# Variants of an antibody Fv modelled against a TfoX/Sxy family protein

The starting design was an antibody Fv positioned across strands, loops and a helix of a bacterial TfoX/Sxy family protein. All structures and binding outcomes described here were computed, and none was measured.

Target sequence: MTEDEVLIERIRPLLEGRAGFSEKKMFGGVCFLINGNMCLGTWKGSLIVRLGKDKHEETLARPHTQPANITGRVMKGWALVEPAGLESERDLKTWVGEAATFAESLPPK

Starting design: VH: QVQLVQSGAEVKKPGASVKVSCKAFGYNITDSELHWVRQAPGQGLEWVGWIDFLEDWRRYAQKFQGRVTMTRDTSISTAYMELSRLRSDDTAVYYCARESTHIGDIALDYWGQGTMVTVSS VL: DIQMTQSPSSVSASVGDRVTIACQASQSIRNYLNWYQQRPGKAPQLLIYKASSLESGVPSRFSGSGSGTDFTLTINSLQPEDFATYYCQQDYGYPLTFGGGTKLEIK

Folding the sequences together gives this model.
């Protein structure tokens, strides 16, 4: 299994029981969605998370995080979490839970 | 069967704009990003950018930033690439291409037939 | 930007030959390397993804190898329909970049 496949299999059990869960292949990895809204995804072994614009600076202050720029620009409200920040199952659960809570706050698509 | 069908050839003068369309068949266009790649006569392949059909995100190669706009109309399964302020060195075949469904790569698995854009004085 | 260098720029070979095409990246791209075939007048077609995985429907005489900076496409037992130009493409980072191509001519 590739790095992305391993990470995907760690994430899926944390989300698949939520209402509105779906997933699709995006950007060489998998994007997980809640009610049609992007929640988080994998990027070359890293995690791209959506915690929202209000938390943008707070999120980027966390260890092993960087601005997400998959669009070629800084994506306010999104962050990239490096593999070192995902080694612990506790840390992964925290990221995934926060991203799910944010996605659940959005209007369904 | 997956298929991408592009609009016909265009002849333009320097300074004009061109808009190329790419209609998708045989898959749900919200499931994959669509890329644009060009090929000048006798030359290799040059990536222009991509557009996604879910969040309406885009990324353009830096040399096209400010001159290219990628859009889409999901109701008719169609993507568009508009290139403005054309120059003679924009003469090329422009392809749309679907990003693969494989995990761990950003390969381009299905390509349109190409649209020749000729820019001449 | 990640530069992709292909060699040779052209090669002439006979049906039945084994042909090897090289592709080199300007920095490590791990296995983020794809190969395409472009027949004259046609759009490119995906052959190989993730350096060595064969795309569905591609004949088994095609194979890819390498990681890091050095990659190889091999065609075993060359067939007349393999007359084409071959391109490598990295997907390690944006912008996506292609090699300059290798034109394969069949005698």
């Amino acid at each position: 299994m590739t790095e992305d496949e391993v990470l995907i299999e760690r994430i899926r059990p944390l989300l698949e029981g939520r209402a509105g869960f779906s997933e699709k292949k995006m950007f060489g990895g998998v994007c997980f969605l809640i009610n049609g809204n992007m929640c988080l995804g994998t990027w070359k072994g890293s995690l791209i998370v959506r915690l929202g614009k209000d938390k943008h600076e707070e999120t980027l202050a966390r260890p092993h995080t960087q601005p997400a720029n998959i669009t070629g620009r800084v994506m306010k409200g999104w962050a990239l979490v490096e593999p070192a920040g995902l080694e612990s199952e506790r840390d992964l659960k925290t990221w995934v839970g926060e991203a799910a809570t944010f996605a659940e706050s959005l209007p369904p698509k | 069967q997956v298929q991408l069908v592009q609009s016909g050839a265009e002849v333009k003068k320097p300074g004009a704009s061109v808009k190329v369309s790419c209609k998708a068949f045989g898959y749900n266009i919200t499931d994959s990003e669509l890329h644009w790649v060009r090929q000048a006569p006798g030359q290799g392949l040059e990536w222009v950018g991509w557009i996604d059909f879910l969040e309406d995100w885009r990324r353009y190669a830096q040399k096209f930033q400010g001159r290219v706009t990628m859009t889409r109309d999901t109701s008719i399964s169609t993507a568009y690439m508009e290139l403005s302020r054309l120059r003679s060195d924009d003469t090329a075949v422009y392809y749309c291409a679907r990003e693969s469904t494989h995990i761990g790569d950003i390969a381009l698995d299905y390509w349109g037939q190409g649209t020749m854009v000729t820019v001449s004085s | 930007d990640i530069q992709m260098t292909q060699s040779p720029s052209s090669v002439s070979a006979s049906v039945g030959d084994r042909v090897t095409i090289a592709c080199q990246a300007s920095q490590s791209i791990r296995n983020y390397l794809n190969w395409y075939q472009q027949r004259p007048g046609k759009a490119p077609q995906l052959l190989i993804y993730k350096a060595s995985s064969l795309e569905s429907g591609v004949p088994s005489r095609f194979s890819g190898s390498g990681s890091g900076t050095d990659f190889t496409l091999t065609i075993n037992s060359l067939q007349p329909e393999d007359f084409a130009t071959y391109y490598c493409q990295q997907d390690y980072g944006y912008p996506l970049t292609f090699g300059g191509g290798t034109k394969l001519e069949i005698k």

Numbering is sequential along each chain. H: and L: mark heavy- and light-chain residues, and target residues carry no prefix.

Target F27 lay against H:E33, H:W50, H:W57 and H:I106. CDR-H2 also covered L33, M38 and the N69–G72 loop, while CDR-H3 hydrogen-bonded to the backbone of F27 and G28. The light chain met W43 and K44. Salt bridges joined H:D31 to K24, H:E99 to K25, H:E55 to K109 and L:R30 to E3. Each mutant was compared with the parent sequence, meaning the best design up to that point.

## 1. H:R59K + L:Y92H

Under H:R59K + L:Y92H, predicted affinity fell sharply. In CDR-H2, H:R59 had hydrogen-bonded to the backbone of N69 and I70 and rested along I70–G72, whereas L:Y92 only grazed K44. The mutant could not be placed reliably. Lysine may be a poor substitute for arginine's broad guanidinium group, but neither swap was isolated, and both were discarded.

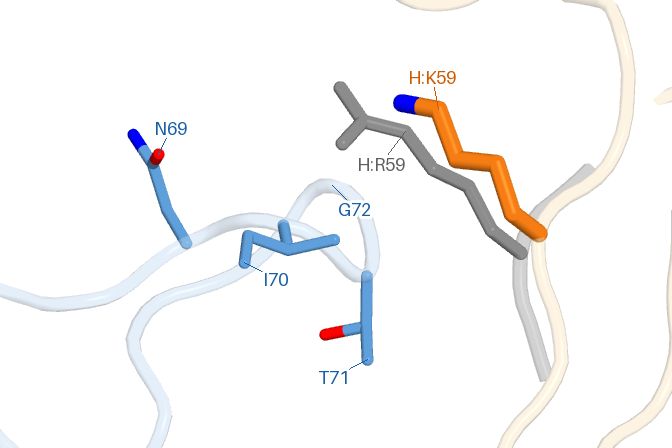
H:R59K beside N69, I70, T71 and G72, with the old side chain gray, the new one orange and target residues blue. In every panel, a dashed line is a polar contact in that particular model; only those that persist from model to model count as bonds in the text.

## 2. H:G104Y + L:R30M

Once H:G104Y + L:R30M was introduced, the modelled interaction weakened greatly, and the pair was dropped. H:G104 had made a backbone hydrogen bond with G28, and L:R30 a salt bridge with E3. Methionine cannot form that bridge, and tyrosine might crowd CDR-H3, but without a dependable model of the complex the cause remained open.

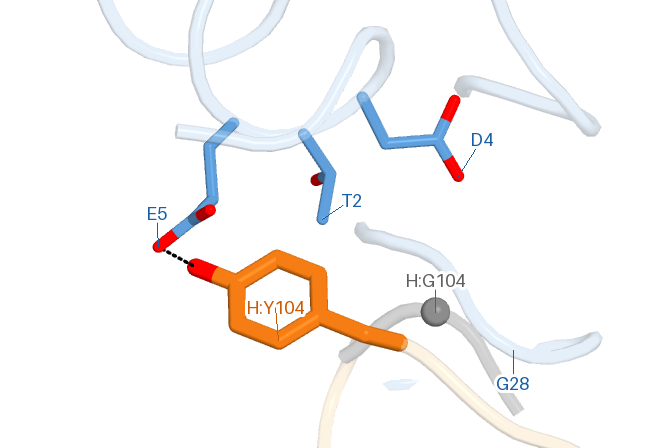
H:G104Y with target T2, D4, E5 and G28.

## 3. H:W50L + H:E99W

The binder bearing H:W50L + H:E99W was predicted to engage the target far less tightly than the parent sequence, which was retained. H:W50 had contacted F27 and I70, while H:E99 paired with K25 and hydrogen-bonded to the F27–G28 backbone. The new binding geometry was uncertain. Lost aromatic surface, lost polar bonds or added bulk could each have contributed.

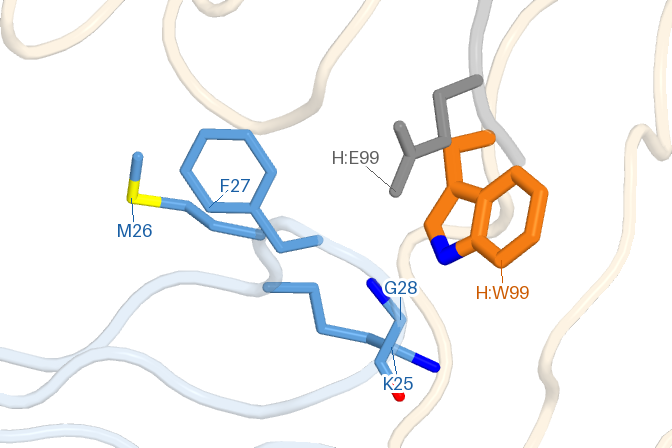
H:E99W with target K25, M26, F27 and G28.

## 4. H:D31W

It would seem that H:D31W left predicted affinity about where it was. The CDR-H1 salt bridge to K24 gave way to glancing contact with K24 and K25, and H:I103 gained packing against G29. The bridge therefore appeared dispensable in this setting. The swap was not kept.

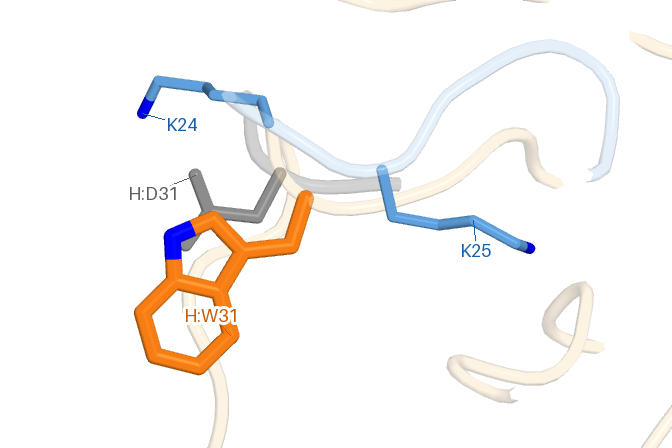
H:D31W with target K24 and K25.

## 5. H:W50Y

Under H:W50Y, computed affinity moved downward. Tyrosine hydrogen-bonded to the I70 backbone but gave up tryptophan's packing against F27 and I70. These nonpolar side chains probably suit the larger indole ring, a reading also compatible with the earlier mutant containing H:W50L. Tryptophan stayed.

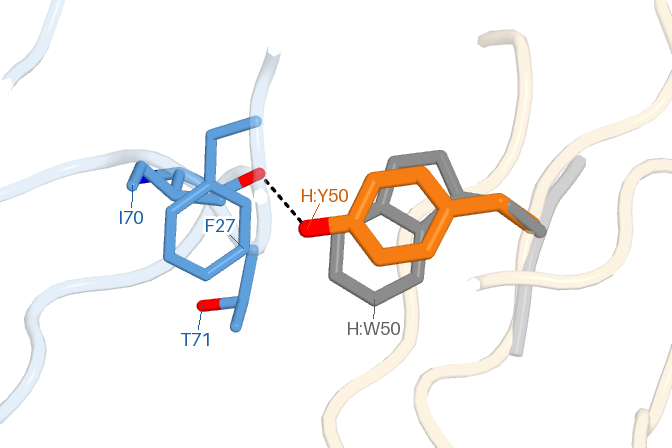
H:W50Y with target F27, I70 and T71.

## 6. H:R59S

Once H:R59S was introduced, the predicted interaction weakened. Serine hydrogen-bonded to the T71 backbone, replacing arginine's bonds to N69 and I70 and its packing along the loop. Elsewhere, K24 switched its salt bridge from H:D31 to H:D52, H:H102 gained a backbone hydrogen bond to K25, and packing was lost between H:E33 and F27 and between H:W50 and I70. Arginine was retained, its reach and hydrogen-bond donors apparently suiting this loop.

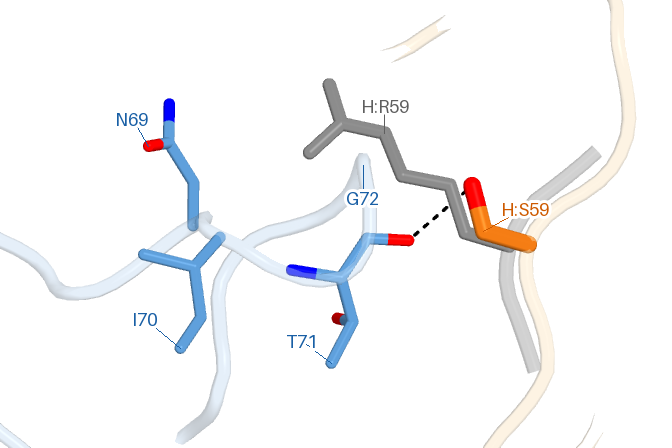
H:R59S with target N69, I70, T71 and G72.

## 7. H:S100D

The binder bearing H:S100D was predicted to engage the target about as tightly as the parent sequence. Aspartate preserved this CDR-H3 position's backbone hydrogen bond to K25 and added a salt bridge to it, but H:E99 lost its bond to F27. Gain and loss may have cancelled, and the swap was set aside.

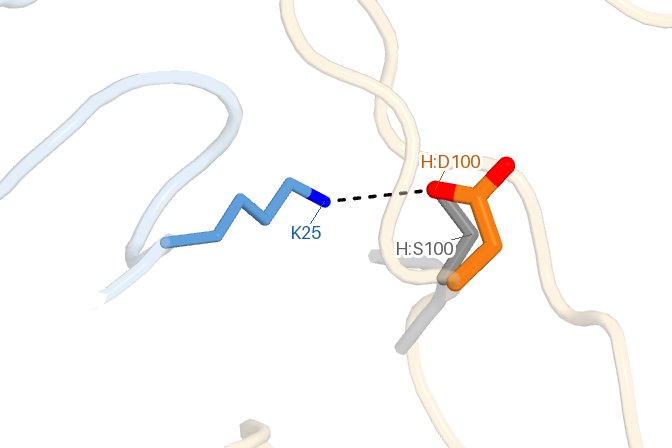
H:S100D with target K25.

## 8. H:L54F + H:D105A

It would seem that H:L54F + H:D105A left predicted affinity higher. Phenylalanine kept leucine's contacts with L33 and M38 and also reached K24. H:D105 had only brushed K25 and G28, and alanine remained marginal at G28. L:R30 gained a hydrogen bond to the K44 backbone, while the H:D31 bridge to K24 and H:D52 packing against M26 disappeared.

Fuller coverage of the target strands or removal of a poorly paired charge could explain the gain, but the swaps were not separated. Both entered the parent sequence.

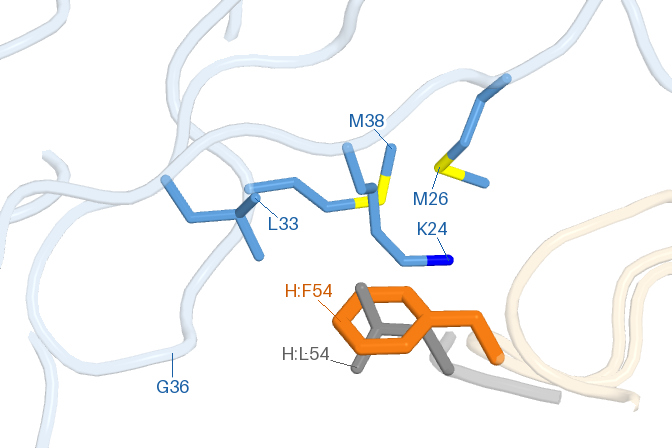
H:L54F with target K24, M26, L33, G36 and M38.

## 9. H:D52L

Under H:D52L, modelled affinity moved upward. Aspartate at this CDR-H2 position had lain against F27, whereas leucine contacted both M26 and F27. The H:D31 bridge to K24 returned, although H:T30 lost its backbone bond to K24 and H:W50 its contact with I70. Leucine probably matched this nonpolar patch better than a carboxylate, which is costly to withdraw from water. The swap was carried forward.

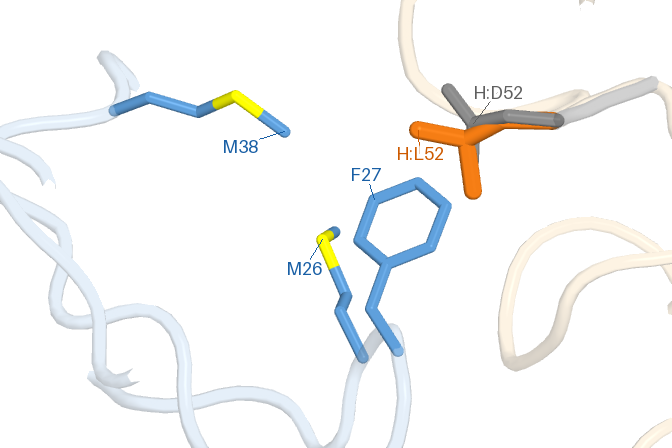
H:D52L with target M26, F27 and M38.

## 10. H:I106L

Once H:I106L was introduced, the computed interaction persisted essentially unaltered. Isoleucine in CDR-H3 had touched F27 and W43. Leucine kept only F27, and H:E99 lost its hydrogen bond to G28. Nonpolar contact with F27 may have been sufficient here, but the swap was not adopted.

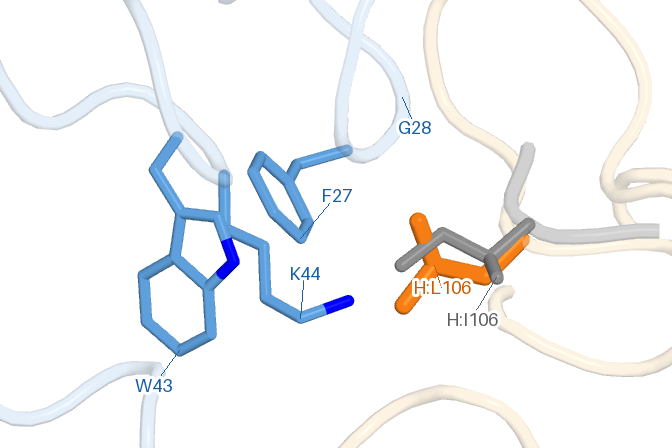
H:I106L with target F27, G28, W43 and K44.

## 11. H:I103T + L:Y94W

The binder bearing H:I103T + L:Y94W was predicted to engage the target much less tightly than the parent sequence. H:I103 had rested against E5, I8 and G29, whereas threonine found no stable partner. In CDR-L3, tryptophan kept tyrosine's W43 contact and added F27. H:T101 gained a backbone bond to K25, but hydrogen bonds from H:G104 to G28, L:R30 to K44 and L:Y32 to D4 were lost.

The smaller, polar threonine may have loosened CDR-H3, although an effect of the tryptophan could not be excluded. Neither swap was kept.

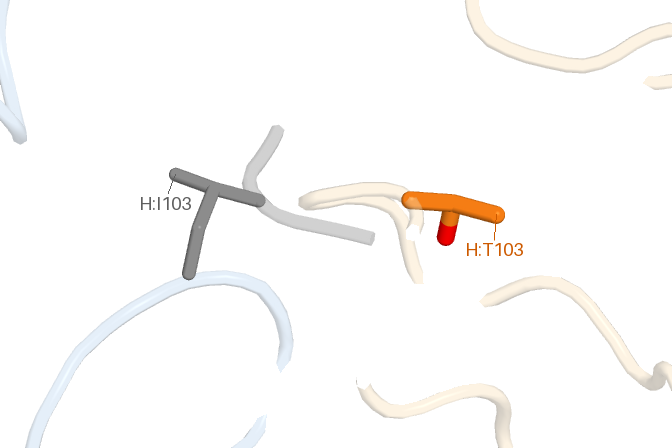
H:I103T with the old binder laid onto the new pose and no target residue near enough to draw.

## 12. H:G104T

H:G104T seemed to leave predicted affinity roughly where it was. Threonine preserved the backbone bond with G28 and added packing against T2 and E5. H:A105 gained a backbone bond to K25 and L:K50 a salt bridge to E5, but H:I103 lost contact with E5, I8 and G29. The interface apparently traded one set of contacts for another, and glycine stayed.

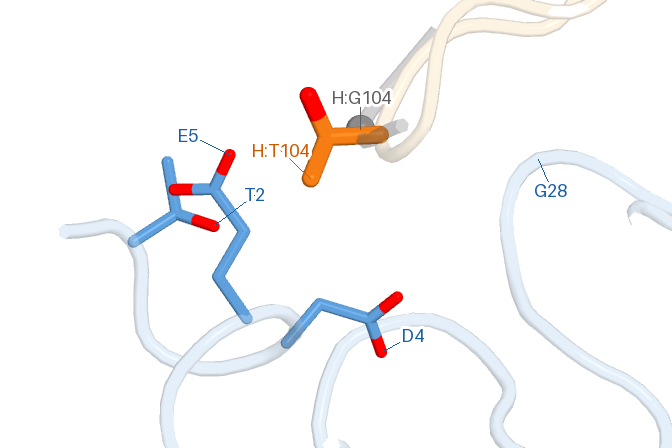
H:G104T with target T2, D4, E5 and G28.

## 13. H:A105Y

Under H:A105Y, predicted affinity declined. Alanine had scarcely reached K25 and G28, while tyrosine contacted T2 and made a backbone bond with G28. However, H:E99 lost its bond to F27, L:Y32 lost its bond to D4, and H:I103 exchanged I8 for V30. The large ring may have displaced useful neighbouring contacts. Alanine was retained.

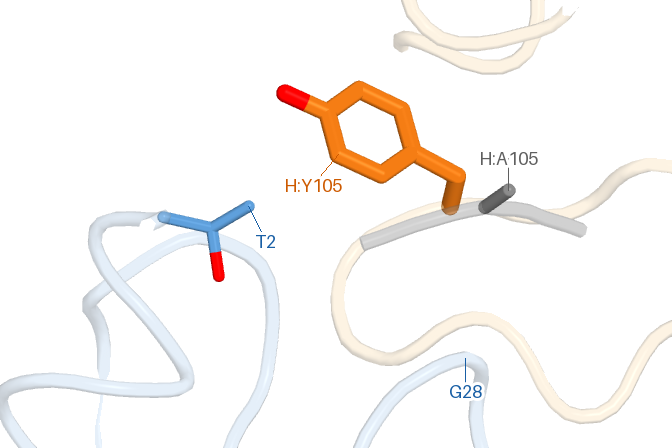
H:A105Y with target T2 and G28.

## 14. H:E33P

Once H:E33P was introduced, the modelled interaction strengthened greatly. Glutamate in CDR-H1 had contacted M26 and F27 and hydrogen-bonded to the F27 backbone, whereas proline simply lay against F27. H:W50 regained I70, while H:F54 lost contact with M26 and the bonds from H:E99 to G28 and L:R30 to K44 disappeared.

These contacts alone did not explain so large a gain. Proline may have helped by removing a charge beside F27 or by stiffening the loop. This mutant became the parent sequence.

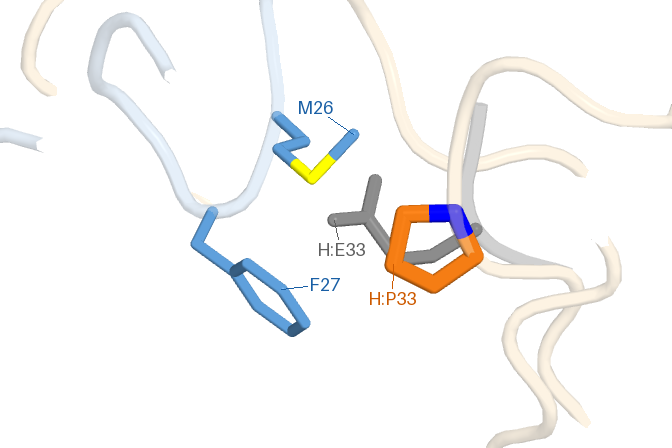
H:E33P with target M26 and F27.

## 15. L:Y92L

The binder bearing L:Y92L was expected to engage the target about as tightly as the parent sequence. Both residues only skimmed K44, suggesting that this CDR-L3 side chain contributed little directly. The swap was not carried forward.

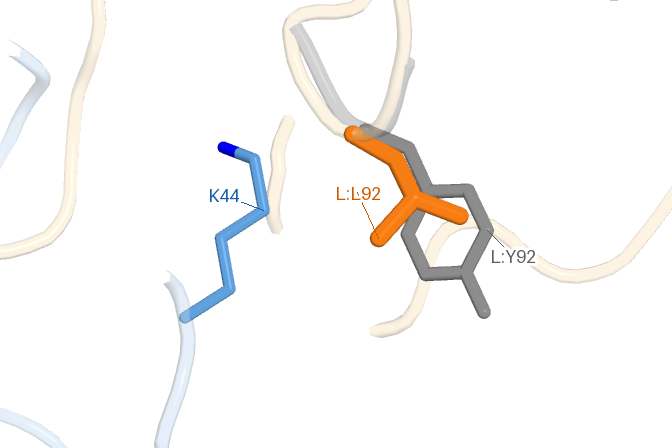
L:Y92L with target K44.

## 16. H:I103R

It would seem that H:I103R left computed affinity lower. Arginine maintained contact with E5 and I8 on the helix, but lost K25 and G29 and brought its positive charge near R12. Repulsion and reduced packing were plausible causes. As with the mutant containing H:I103T, the result fitted a preference for a sizeable nonpolar residue, and isoleucine stayed.

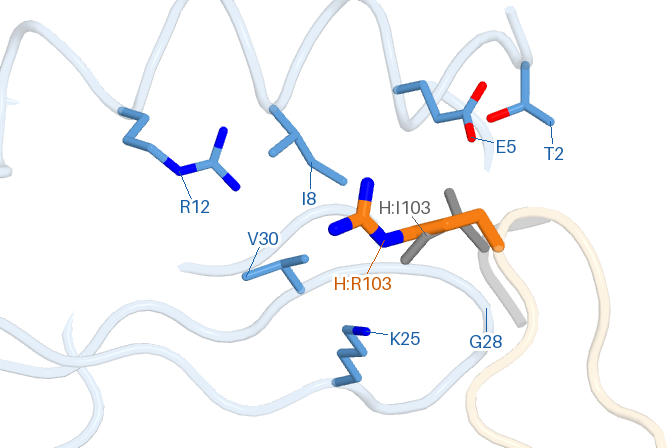
H:I103R with target residues including E5, I8, R12 and K25.

## 17. H:E55D

Under H:E55D, predicted affinity did not move appreciably. The shorter acid preserved both the M38 contact and the K109 salt bridge, so either length appeared adequate at this CDR-H2 position. The parent sequence was unchanged.

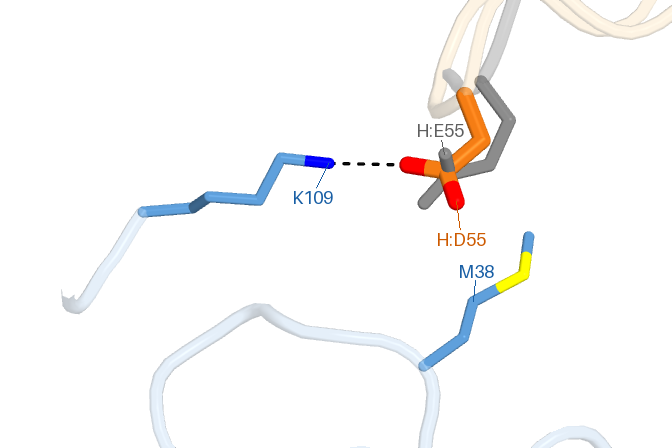
H:E55D with target M38 and K109.

## Final design and target preferences

The best design carried H:E33P + H:D52L + H:L54F + H:D105A. It ranked far above the start in predicted binding, and its interface was modelled with confidence.

Final design: VH: QVQLVQSGAEVKKPGASVKVSCKAFGYNITDSPLHWVRQAPGQGLEWVGWILFFEDWRRYAQKFQGRVTMTRDTSISTAYMELSRLRSDDTAVYYCARESTHIGAIALDYWGQGTMVTVSS VL: DIQMTQSPSSVSASVGDRVTIACQASQSIRNYLNWYQQRPGKAPQLLIYKASSLESGVPSRFSGSGSGTDFTLTINSLQPEDFATYYCQQDYGYPLTFGGGTKLEIK

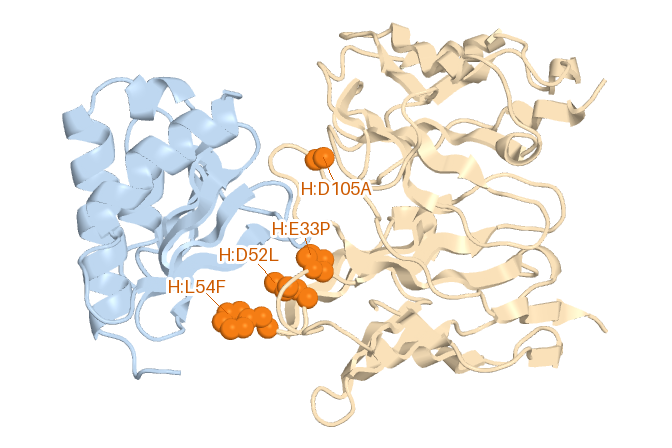
The whole final complex, with the target pale blue, the binder pale orange and side chains that differ from the start as orange spheres.

The predictions favored a nonpolar surround for M26 and F27, formed by H:P33, H:W50, H:L52 and either isoleucine or leucine at H:106. They also favored arginine at H:59 along the N69–G72 backbone and isoleucine at H:103 between the helix and K25. Phenylalanine at H:54, over L33 and M38, and alanine at H:105 were beneficial as a pair. Either acid served at H:55 opposite K109.

H:W57 against M38, M75 and W78, the bonds from H:E99 and H:G104 to the F27–G28 backbone, and light-chain contacts with E3, W43 and K44 also supported the modelled interface, though their individual importance was not established. H:31, H:100, H:104 and L:92 each tolerated a single swap without clear gain.

The predictions argued against acidic side chains at H:33 and H:52, smaller residues at H:50 and H:59, a bulky ring at H:105 and positive charge at H:103 near R12. Added polar bonds brought no predicted benefit when they came at the expense of existing contacts around F27 or the helix.